A minibinder against an Alistipes dehydratase

The site on the 3-hydroxymyristoyl/3-hydroxydecanoyl-(acyl carrier protein) dehydratase of Alistipes posed a mixed chemical problem. Nonpolar side chains lay among charged groups and exposed backbone, so a binder had to cover greasy surface while replacing the hydrogen bonds that polar atoms give up when water is displaced.

Target sequence: MKLLNGFFFVEAATTDDEGTCYRLRLDPQHVIFRAHFPGNPITPGVCIVQLVTELLEWMTGRRLELRRVVNVKFLHVLSPAERTSVQVLFRSVDFDGAQCRVKAVLKDGGLQLAQLSLICDDVTEE

Starting minibinder, 65 residues: MKLFKELGVKDLEELREKYPIYSSGDPEKLKNGEVPYNLSESDADKFKIILEILQELVEEEAAKQ

Co-folded model of the target and the binder:
């Protein structure tokens, strides 16, 4: 499943002492929001993880495969009925050979929607 | 759907209960003061199967037009 440039779009990127932050726009008309769930559009948790993974690929230019969900906290529902503009802050992105450990926050300004700690494999050459 | 069997569930309702990563939270539970989901360590095999289930549900919904 591919989400970038259909389900979500990158509008801006900034980098500072806190990390790299991407401003994203969701398509509230995306069929995912009809399937999950009819009459009650909610971003699937697996889409949040996939979105972070795809954005990390976009940022690094590498092909990544999720190896492990170390920890994910869902703090607020992300519904297009409530908001379609969000940010992903990459607090850290650490490569050790072909392994990439990432810590990211999905947010809307000061409101955190999710916190993610993931391990991905760089499979660019596979 | 045979993909439900690969996760040891029989339908979408059981999927949501057994694998909270699918839903990212339930608005009704949050409205009732229930705490957000906190998921520790899971392997990517289950994640990939859950994504395939979502893809199939999305395709079914798209066909309804």
């Amino acid at each position: 499943m591919k989400l970038l440039n259909g389900f979500f779009f990158v509008e801006a990127a900034t980098t500072d002492d806190e990390g790299t932050c991407y401003r994203l726009r969701l398509d509230p008309q995306h069929v995912i929001f009809r399937a999950h769930f009819p009459g009650n559009p909610i971003t699937p948790g697996v889409c949040i993880v996939q979105l972070v993974t795809e954005l990390l690929e976009w940022m690094t230019g590498r092909r990544l495969e999720l190896r492990r969900v170390v920890n994910v906290k869902f703090l607020h529902v992300l519904s297009p009925a409530e908001r379609t503009s969000v940010q992903v802050l990459f607090r850290s992105v650490d490569f050790d050979g072909a392994q990439c450990r990432v810590k990211a926050v999905l947010k809307d300004g000061g409101l955190q929607l999710a916190q993610l700690s993931l391990i991905c494999d760089d499979v660019t050459e596979e | 759907m045979k993909l439900f069997k690969e996760l040891g569930v029989k339908d979408l309702e059981e999927l949501r209960e057994k694998y909270p990563i699918y839903s990212s939270g339930d608005p009704e539970k949050l409205k009732n003061g229930e705490v957000p989901y906190n998921l520790s360590e899971s392997d990517a095999d289950k994640f990939k199967i859950i994504l395939e289930i979502l893809q199939e549900l999305v395709e079914e919904e798209a066909a309804k037009q």

All structures and binding effects described here were predicted by computation, not measured.

In the starting model, a binder loop lay against target Gly45 and Val46, a short strand paired with the target strand around Val72, and the fourth helix stretched from target Arg67 to Arg34. Each variant was made from the best design so far, called the baseline, and compared with it. Throughout, edited residues belong to the binder and the partners they touch to the target.

1. The first variant had phenylalanine in place of Tyr37 and leucine in place of Ser42. The old residues, in the strand and the following loop, made backbone hydrogen bonds to Phe74 and Val69, respectively. Predicted affinity was essentially unchanged, and the starting design remained the baseline. Phe37 packed against Phe74 and Leu42 against Val69, but backbone bonds to Phe74 and Val70 were lost, perhaps offsetting the new packing.

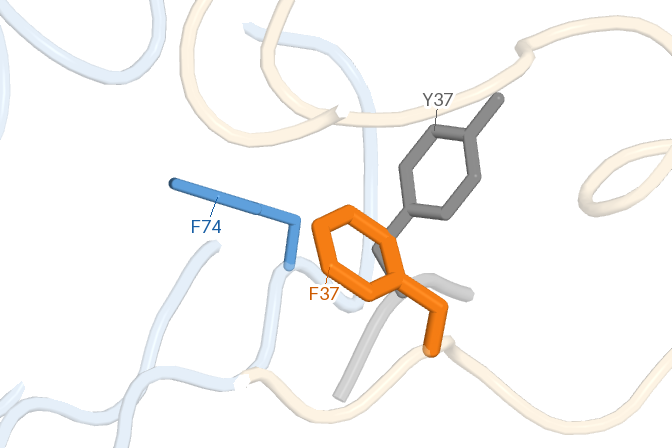
Phenylalanine in place of Tyr37 beside target Phe74, with the old side chain gray, the new one orange and the target blue. The close-ups each come from a single predicted structure, whose polar contacts are dashed; the text goes by what most predictions agree on, which may be fewer bonds.

2. Three loop edits came together: methionine in place of Pro20, leucine in place of Tyr22 and glutamine in place of Glu41. Pro20 had grazed Phe74, Tyr22 had rested on His36 and Phe37, and Glu41 had formed a salt bridge with Arg68. The variant ranked lower. Met20 found no lasting partner, Leu22 made only a backbone bond to His36, and Gln41 scarcely reached Arg68. Lost aromatic packing and lost charge pairing were both plausible causes.

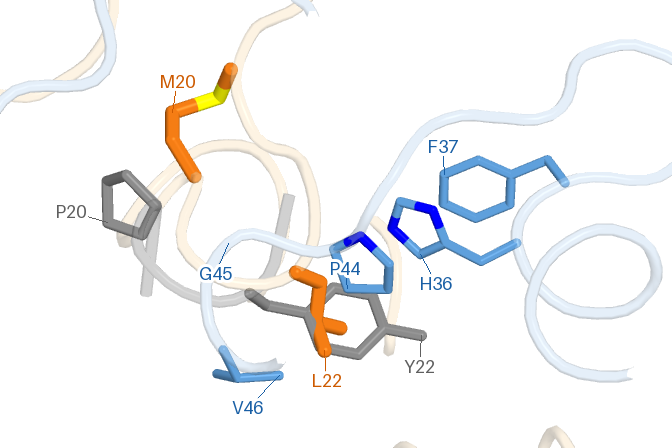
Leucine in place of Tyr22 and methionine in place of Pro20, with target His36, Phe37 and Gly45.

3. Aspartate was tried in place of Ser23, a loop residue that only brushed His36, Phe37 and their neighbors. The edit was predicted to improve binding and entered the baseline. Asp23 settled against Phe37, while binder Ile21 gained contact with Gly45 and binder Leu30 with Phe74, suggesting a better seated loop.

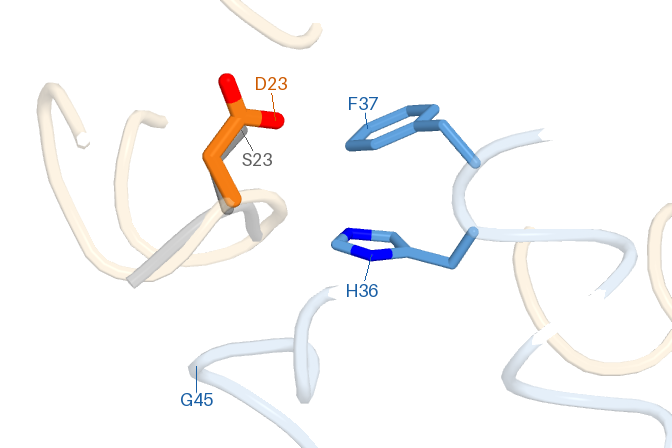
Aspartate in place of Ser23, with target His36, Phe37 and Gly45.

4. This variant carried glutamine in place of Ser24, arginine in place of Lys31 and isoleucine in place of Ala44. Ser24 had touched Phe74, Lys31 in the third helix had lacked a stable partner, and Ala44 in the fourth had met Leu66 and Arg67. Predicted affinity increased, and all three edits were kept. Gln24 hydrogen-bonded to the backbone of Thr43 and Leu78, Arg31 lay on Val77 and paired with Glu82, and Ile44 retained alanine's partners. Binder Asp23 also gained a hydrogen bond to His36. Longer side chains probably reached groups that shorter ones could not, although no single edit could be credited.

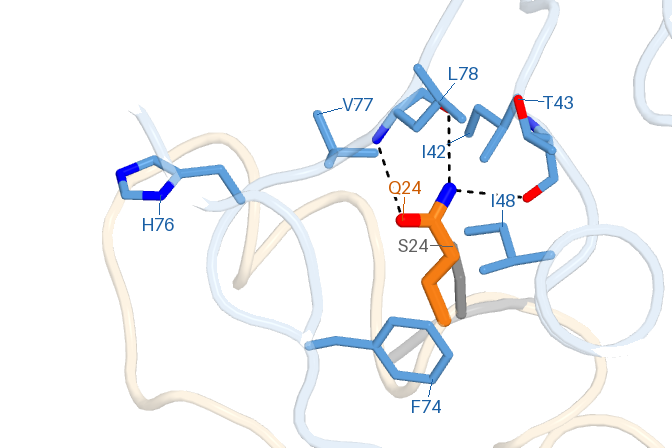
Glutamine in place of Ser24, with target Thr43, Ile48, Phe74, Val77 and Leu78.

5. Next came tyrosine in place of Arg16, lysine in place of Arg31 and lysine in place of Ser40. Arg16, in the second helix, had leaned on Phe37, Arg31 had engaged Val77 and Glu82, and Ser40 had skimmed Val69 and Val70. The variant ranked far lower. Tyr16 still met Phe37, but neither lysine held a contact. Losing the Glu82 salt bridge may have contributed, since lysine has less reach and hydrogen-bonding capacity than arginine.

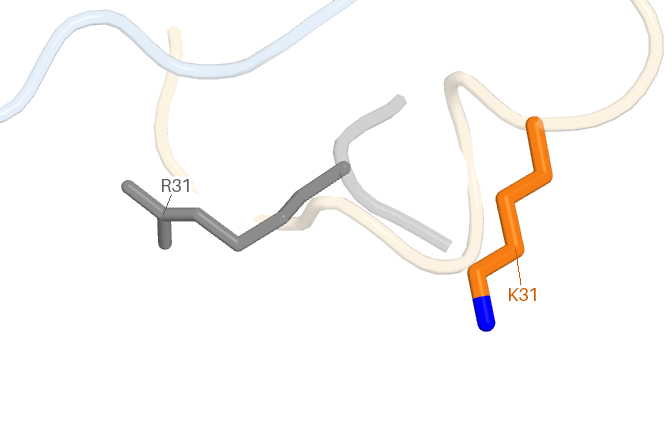
Lysine in place of Arg31, with the old binder laid onto the new pose and no target residue near enough to draw.

6. Leucine in place of Asp23 was combined with valine in place of Phe47. The aspartate had bonded to His36, and the phenylalanine, in the fourth helix, had covered Val46, Val49, Leu66 and Val69. Predicted affinity decreased sharply. Leu23 touched His36 without the hydrogen bond, and Val47 reached only Val46, probably leaving a nonpolar patch underfilled.

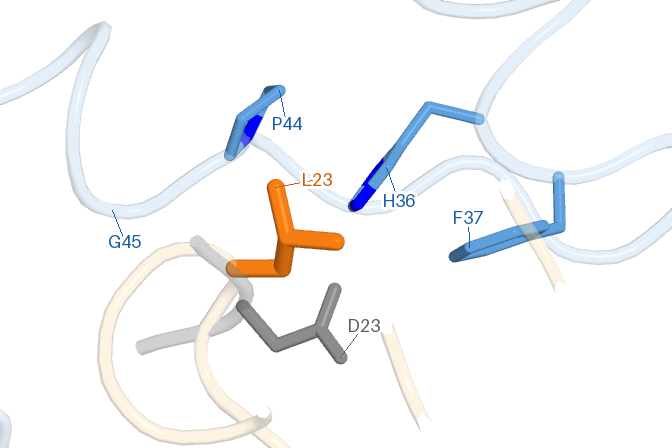
Leucine in place of Asp23, with target His36, Phe37, Pro44 and Gly45.

7. The edits here were tryptophan in place of Ile21 and aspartate in place of Ser42. Ile21 had made backbone bonds to Gly45 and Val46 and nestled against Val46 and Val69, whereas Ser42 had hardly touched Arg67 and Arg68. The pair was predicted to impair binding. Asp42 gained a salt bridge to Arg68, but Trp21 lost the backbone bonds, possibly because its bulky ring displaced the loop.

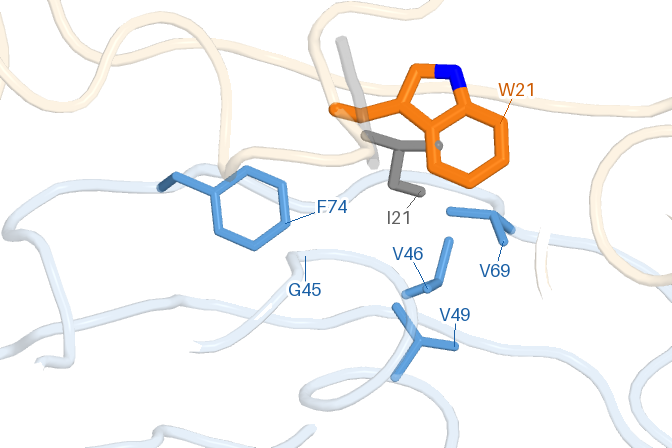
Tryptophan in place of Ile21, with target Gly45, Val46, Val69 and Phe74.

8. Arginine in place of Ile21, the loop's link to Gly45 and Val46, accompanied valine in place of Leu54, a helix residue resting on Met1 and Pro44. This variant ranked much lower. Val54 kept those partners, but Arg21 merely grazed Phe74, and binder Gln24 lost its hold on Leu78. A charge directed at nonpolar surface may have unseated the loop.

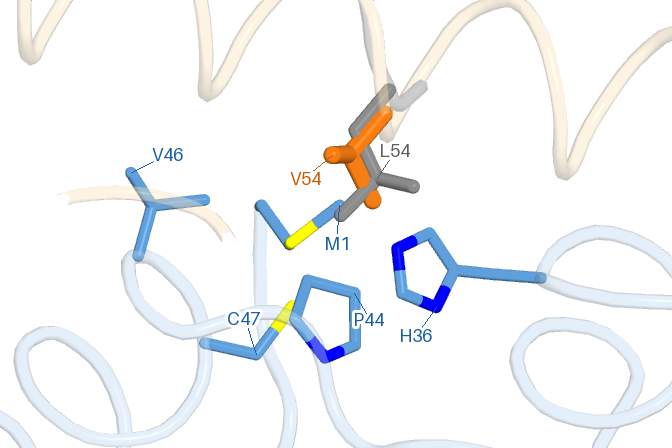
Valine in place of Leu54, with target Met1, His36, Pro44 and Val46.

9. Leucine in place of Ile21 was paired with phenylalanine in place of Ser42, again changing the residue against Val46 and Val69 and the one loosely near Arg68. Predicted affinity increased, and the variant became the baseline. Leu21 preserved the backbone bonds and packed against Gly45, Val46 and Phe74. Phe42 lay on Val69 and bonded to its backbone, while binder Asn38 and Leu39 gained hydrogen bonds to Asn71. Together the edits appeared to seat loop and strand more favorably.

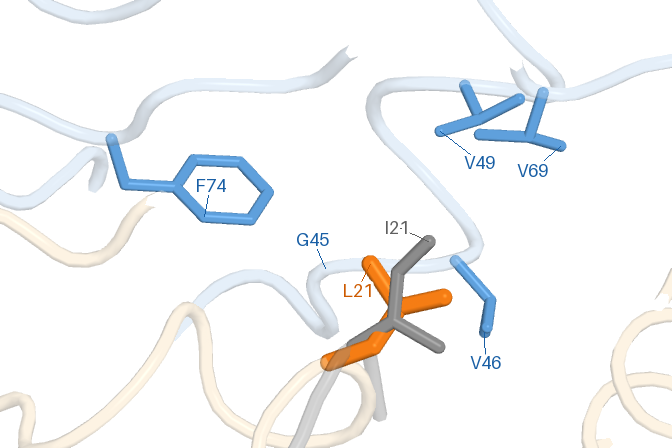
Leucine in place of Ile21, with target Gly45, Val46, Val69 and Phe74.

10. Serine in place of Glu41 came with tyrosine in place of Phe47. Glu41 had paired with Arg68 and the backbone of Val69 and Val70, and Phe47 had covered Val46, Val49 and Leu66. The variant ranked lower. Ser41 kept only the Val70 bond, while Tyr47 retained the packing and added a hydrogen bond to the Val46 backbone. The lost salt bridge, or the cost of burying a hydroxyl, could have outweighed that gain.

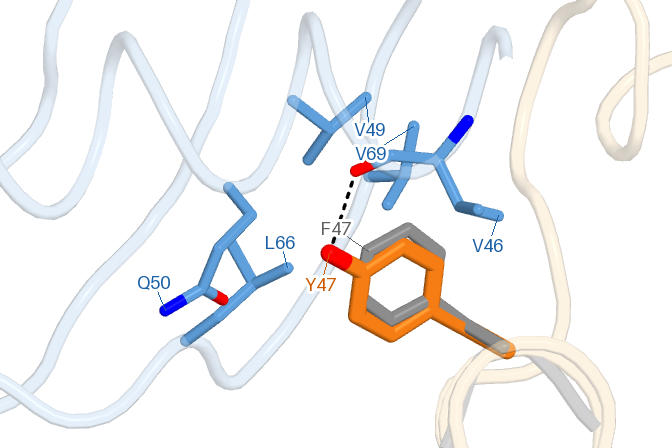
Tyrosine in place of Phe47, with target Val46, Val49 and Leu66.

11. The sole edit was aspartate in place of Glu61, which late in the fourth helix had touched Val31, Arg34 and Ala35 and formed a salt bridge with Arg34. It was predicted to impair binding severely. Asp61 kept the bridge and the Val31 contact but lost the other packing, and distant binder Tyr22 lost its bond to His36. Charge alone was apparently insufficient, and the shorter side chain may have shifted the binder as it reached for Arg34.

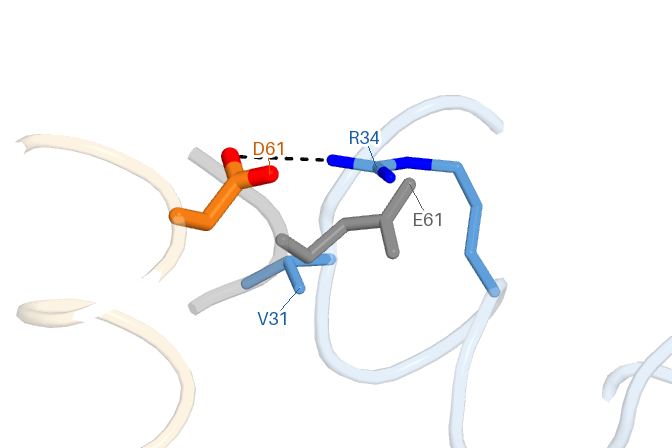
Aspartate in place of Glu61, with target Val31 and Arg34 and the old binder laid onto the new pose.

12. This variant had histidine in place of Tyr22, which had engaged His36 and Gly45, and valine in place of Asn38, which had bonded to Asn71 and touched Lys73. Predicted affinity decreased greatly. His22 kept the old contacts and added a hydrogen bond to His36, whereas Val38 retained only Lys73. Valine's inability to bond to Asn71 through its side chain offered one explanation, though the histidine could not be excluded.

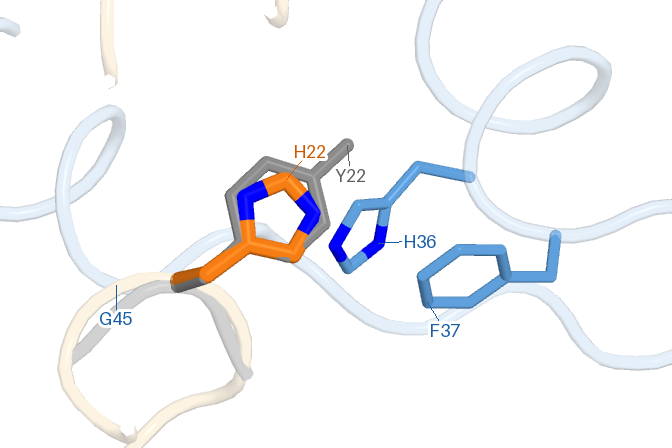
Histidine in place of Tyr22, with target His36, Phe37 and Gly45.

13. Methionine in place of Leu21, methionine in place of Asn38 and lysine in place of Leu39 were introduced together. Leu21 had lain on Gly45, Val46 and Phe74, both strand residues had bonded to Asn71, and Leu39 also to Val72. The variant ranked far lower. Met21 preserved the loop contacts, but Met38 took over the Val72 backbone bond and Lys39 only brushed Asn71, suggesting that the strand had slipped out of register.

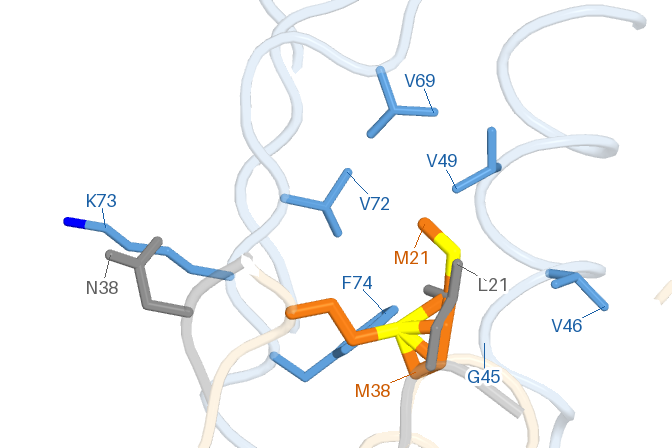
Methionine in place of both Leu21 and Asn38, with target Val46, Val72, Lys73 and Phe74.

14. Phenylalanine in place of Tyr37 was now tested alone, where tyrosine had both packed against Phe74 and bonded to its backbone. The ranking was about the same, and the baseline stood. Phe37 reproduced both interactions, implying that the hydroxyl contributed little.

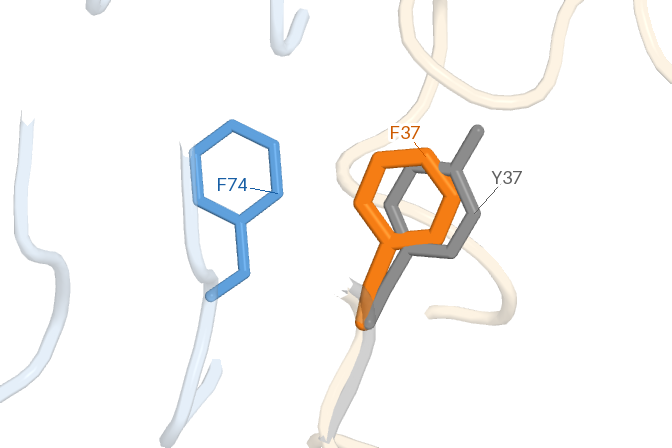
Phenylalanine in place of Tyr37, with target Phe74.

15. Another single edit put leucine in place of Ile44, which had contacted Leu66 and Arg67. A large decrease in predicted affinity followed. Leu44 touched the same residues, so the contacts did not explain the result, although the different branching may have altered the fit.

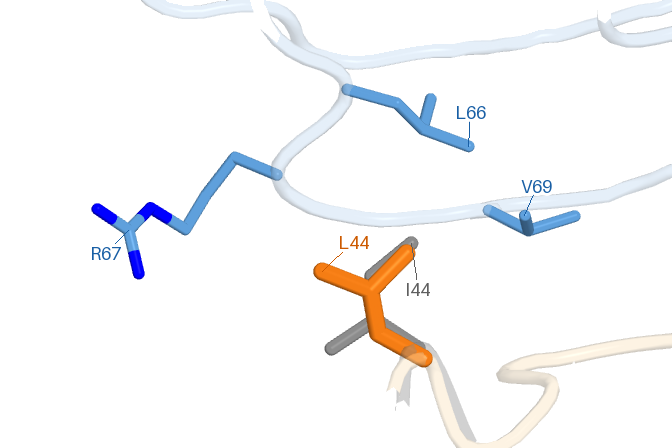
Leucine in place of Ile44, with target Leu66, Arg67 and Val69.

16. Leucine in place of Phe42, which had lain on Val69, was joined by tryptophan in place of Val58, a helix residue against Val31 and Ile32. The combination was predicted to impair binding strongly. Leu42 kept the backbone bond but lost the packing. Trp58 spread onto Met1, Leu3 and His30, while binder Gln55 lost Met1. Either crowding by tryptophan or poorer coverage of Val69 could have been responsible.

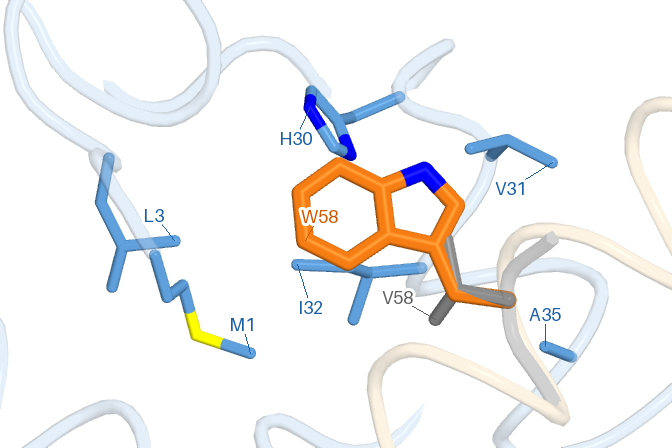
Tryptophan in place of Val58, with target Met1, Leu3, His30, Val31 and Ile32.

17. This variant combined methionine in place of Asn38, leucine in place of Ile44 and methionine in place of the terminal Gln65. Asn38 had engaged Asn71 and Lys73, Ile44 had met Leu66 and Arg67, and Gln65 had touched Arg34. It ranked much lower. The packing persisted, but position 38 lost its Asn71 bond, and binder Lys48 its salt bridge to target Glu65. Leu44, already costly alone, may have accounted for much of the decline.

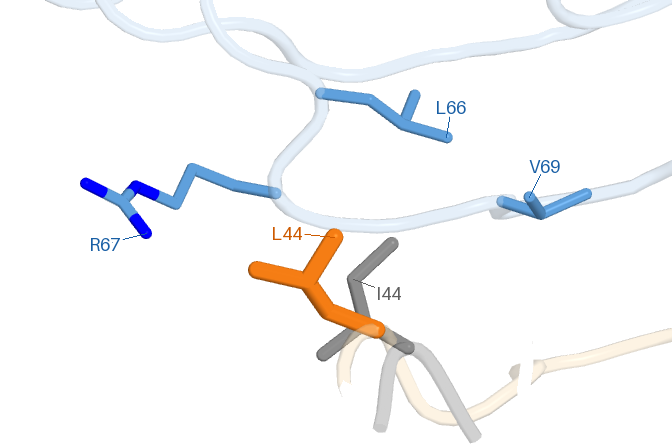
Leucine in place of Ile44, beside target Leu66, Arg67 and Val69.

Variant 9 was the best design overall. Carrying Leu21, Asp23, Gln24, Arg31, Phe42 and Ile44, it ranked far higher than the start, and its interface was predicted with confidence.

Final sequence: MKLFKELGVKDLEELREKYPLYDQGDPEKLRNGEVPYNLSEFDIDKFKIILEILQELVEEEAAKQ

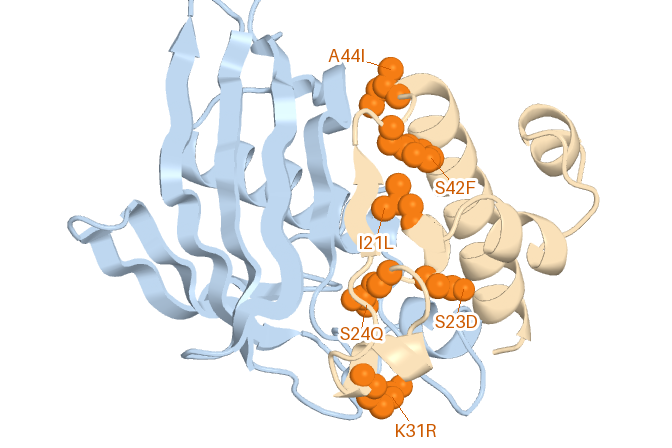
The whole final complex, with the target pale blue, the binder pale orange and side chains that differ from the start as orange spheres.

The predictions favored a binder that satisfied the target's exposed backbone and fitted closely around it. In the binder's loop, this meant leucine at 21 against Gly45 and Val46, tyrosine at 22 and aspartate at 23 beside His36, and glutamine at 24 reaching Thr43 and Leu78. In its strand, either tyrosine or phenylalanine served at 37, while Asn38 and Leu39 held Asn71 and Val72. Nonpolar target surface was best covered by phenylalanine at 42 and 47, isoleucine at 44, leucine at 54 and valine at 58. Binder Arg31, Glu41 and Glu61 supplied long charged partners for target Glu82, Arg68 and Arg34, respectively.

Only the preferences at 23, 44 and 61 and the tolerance at 37 were isolated by single edits, and the rest were inferred from combinations. The predictions clearly disfavored leucine at 44 and aspartate at 61. More tentatively, they argued against great bulk or charge at 21, a small side chain at 47, a large one at 58, and any edit that gave up an existing salt bridge or the bond to Asn71.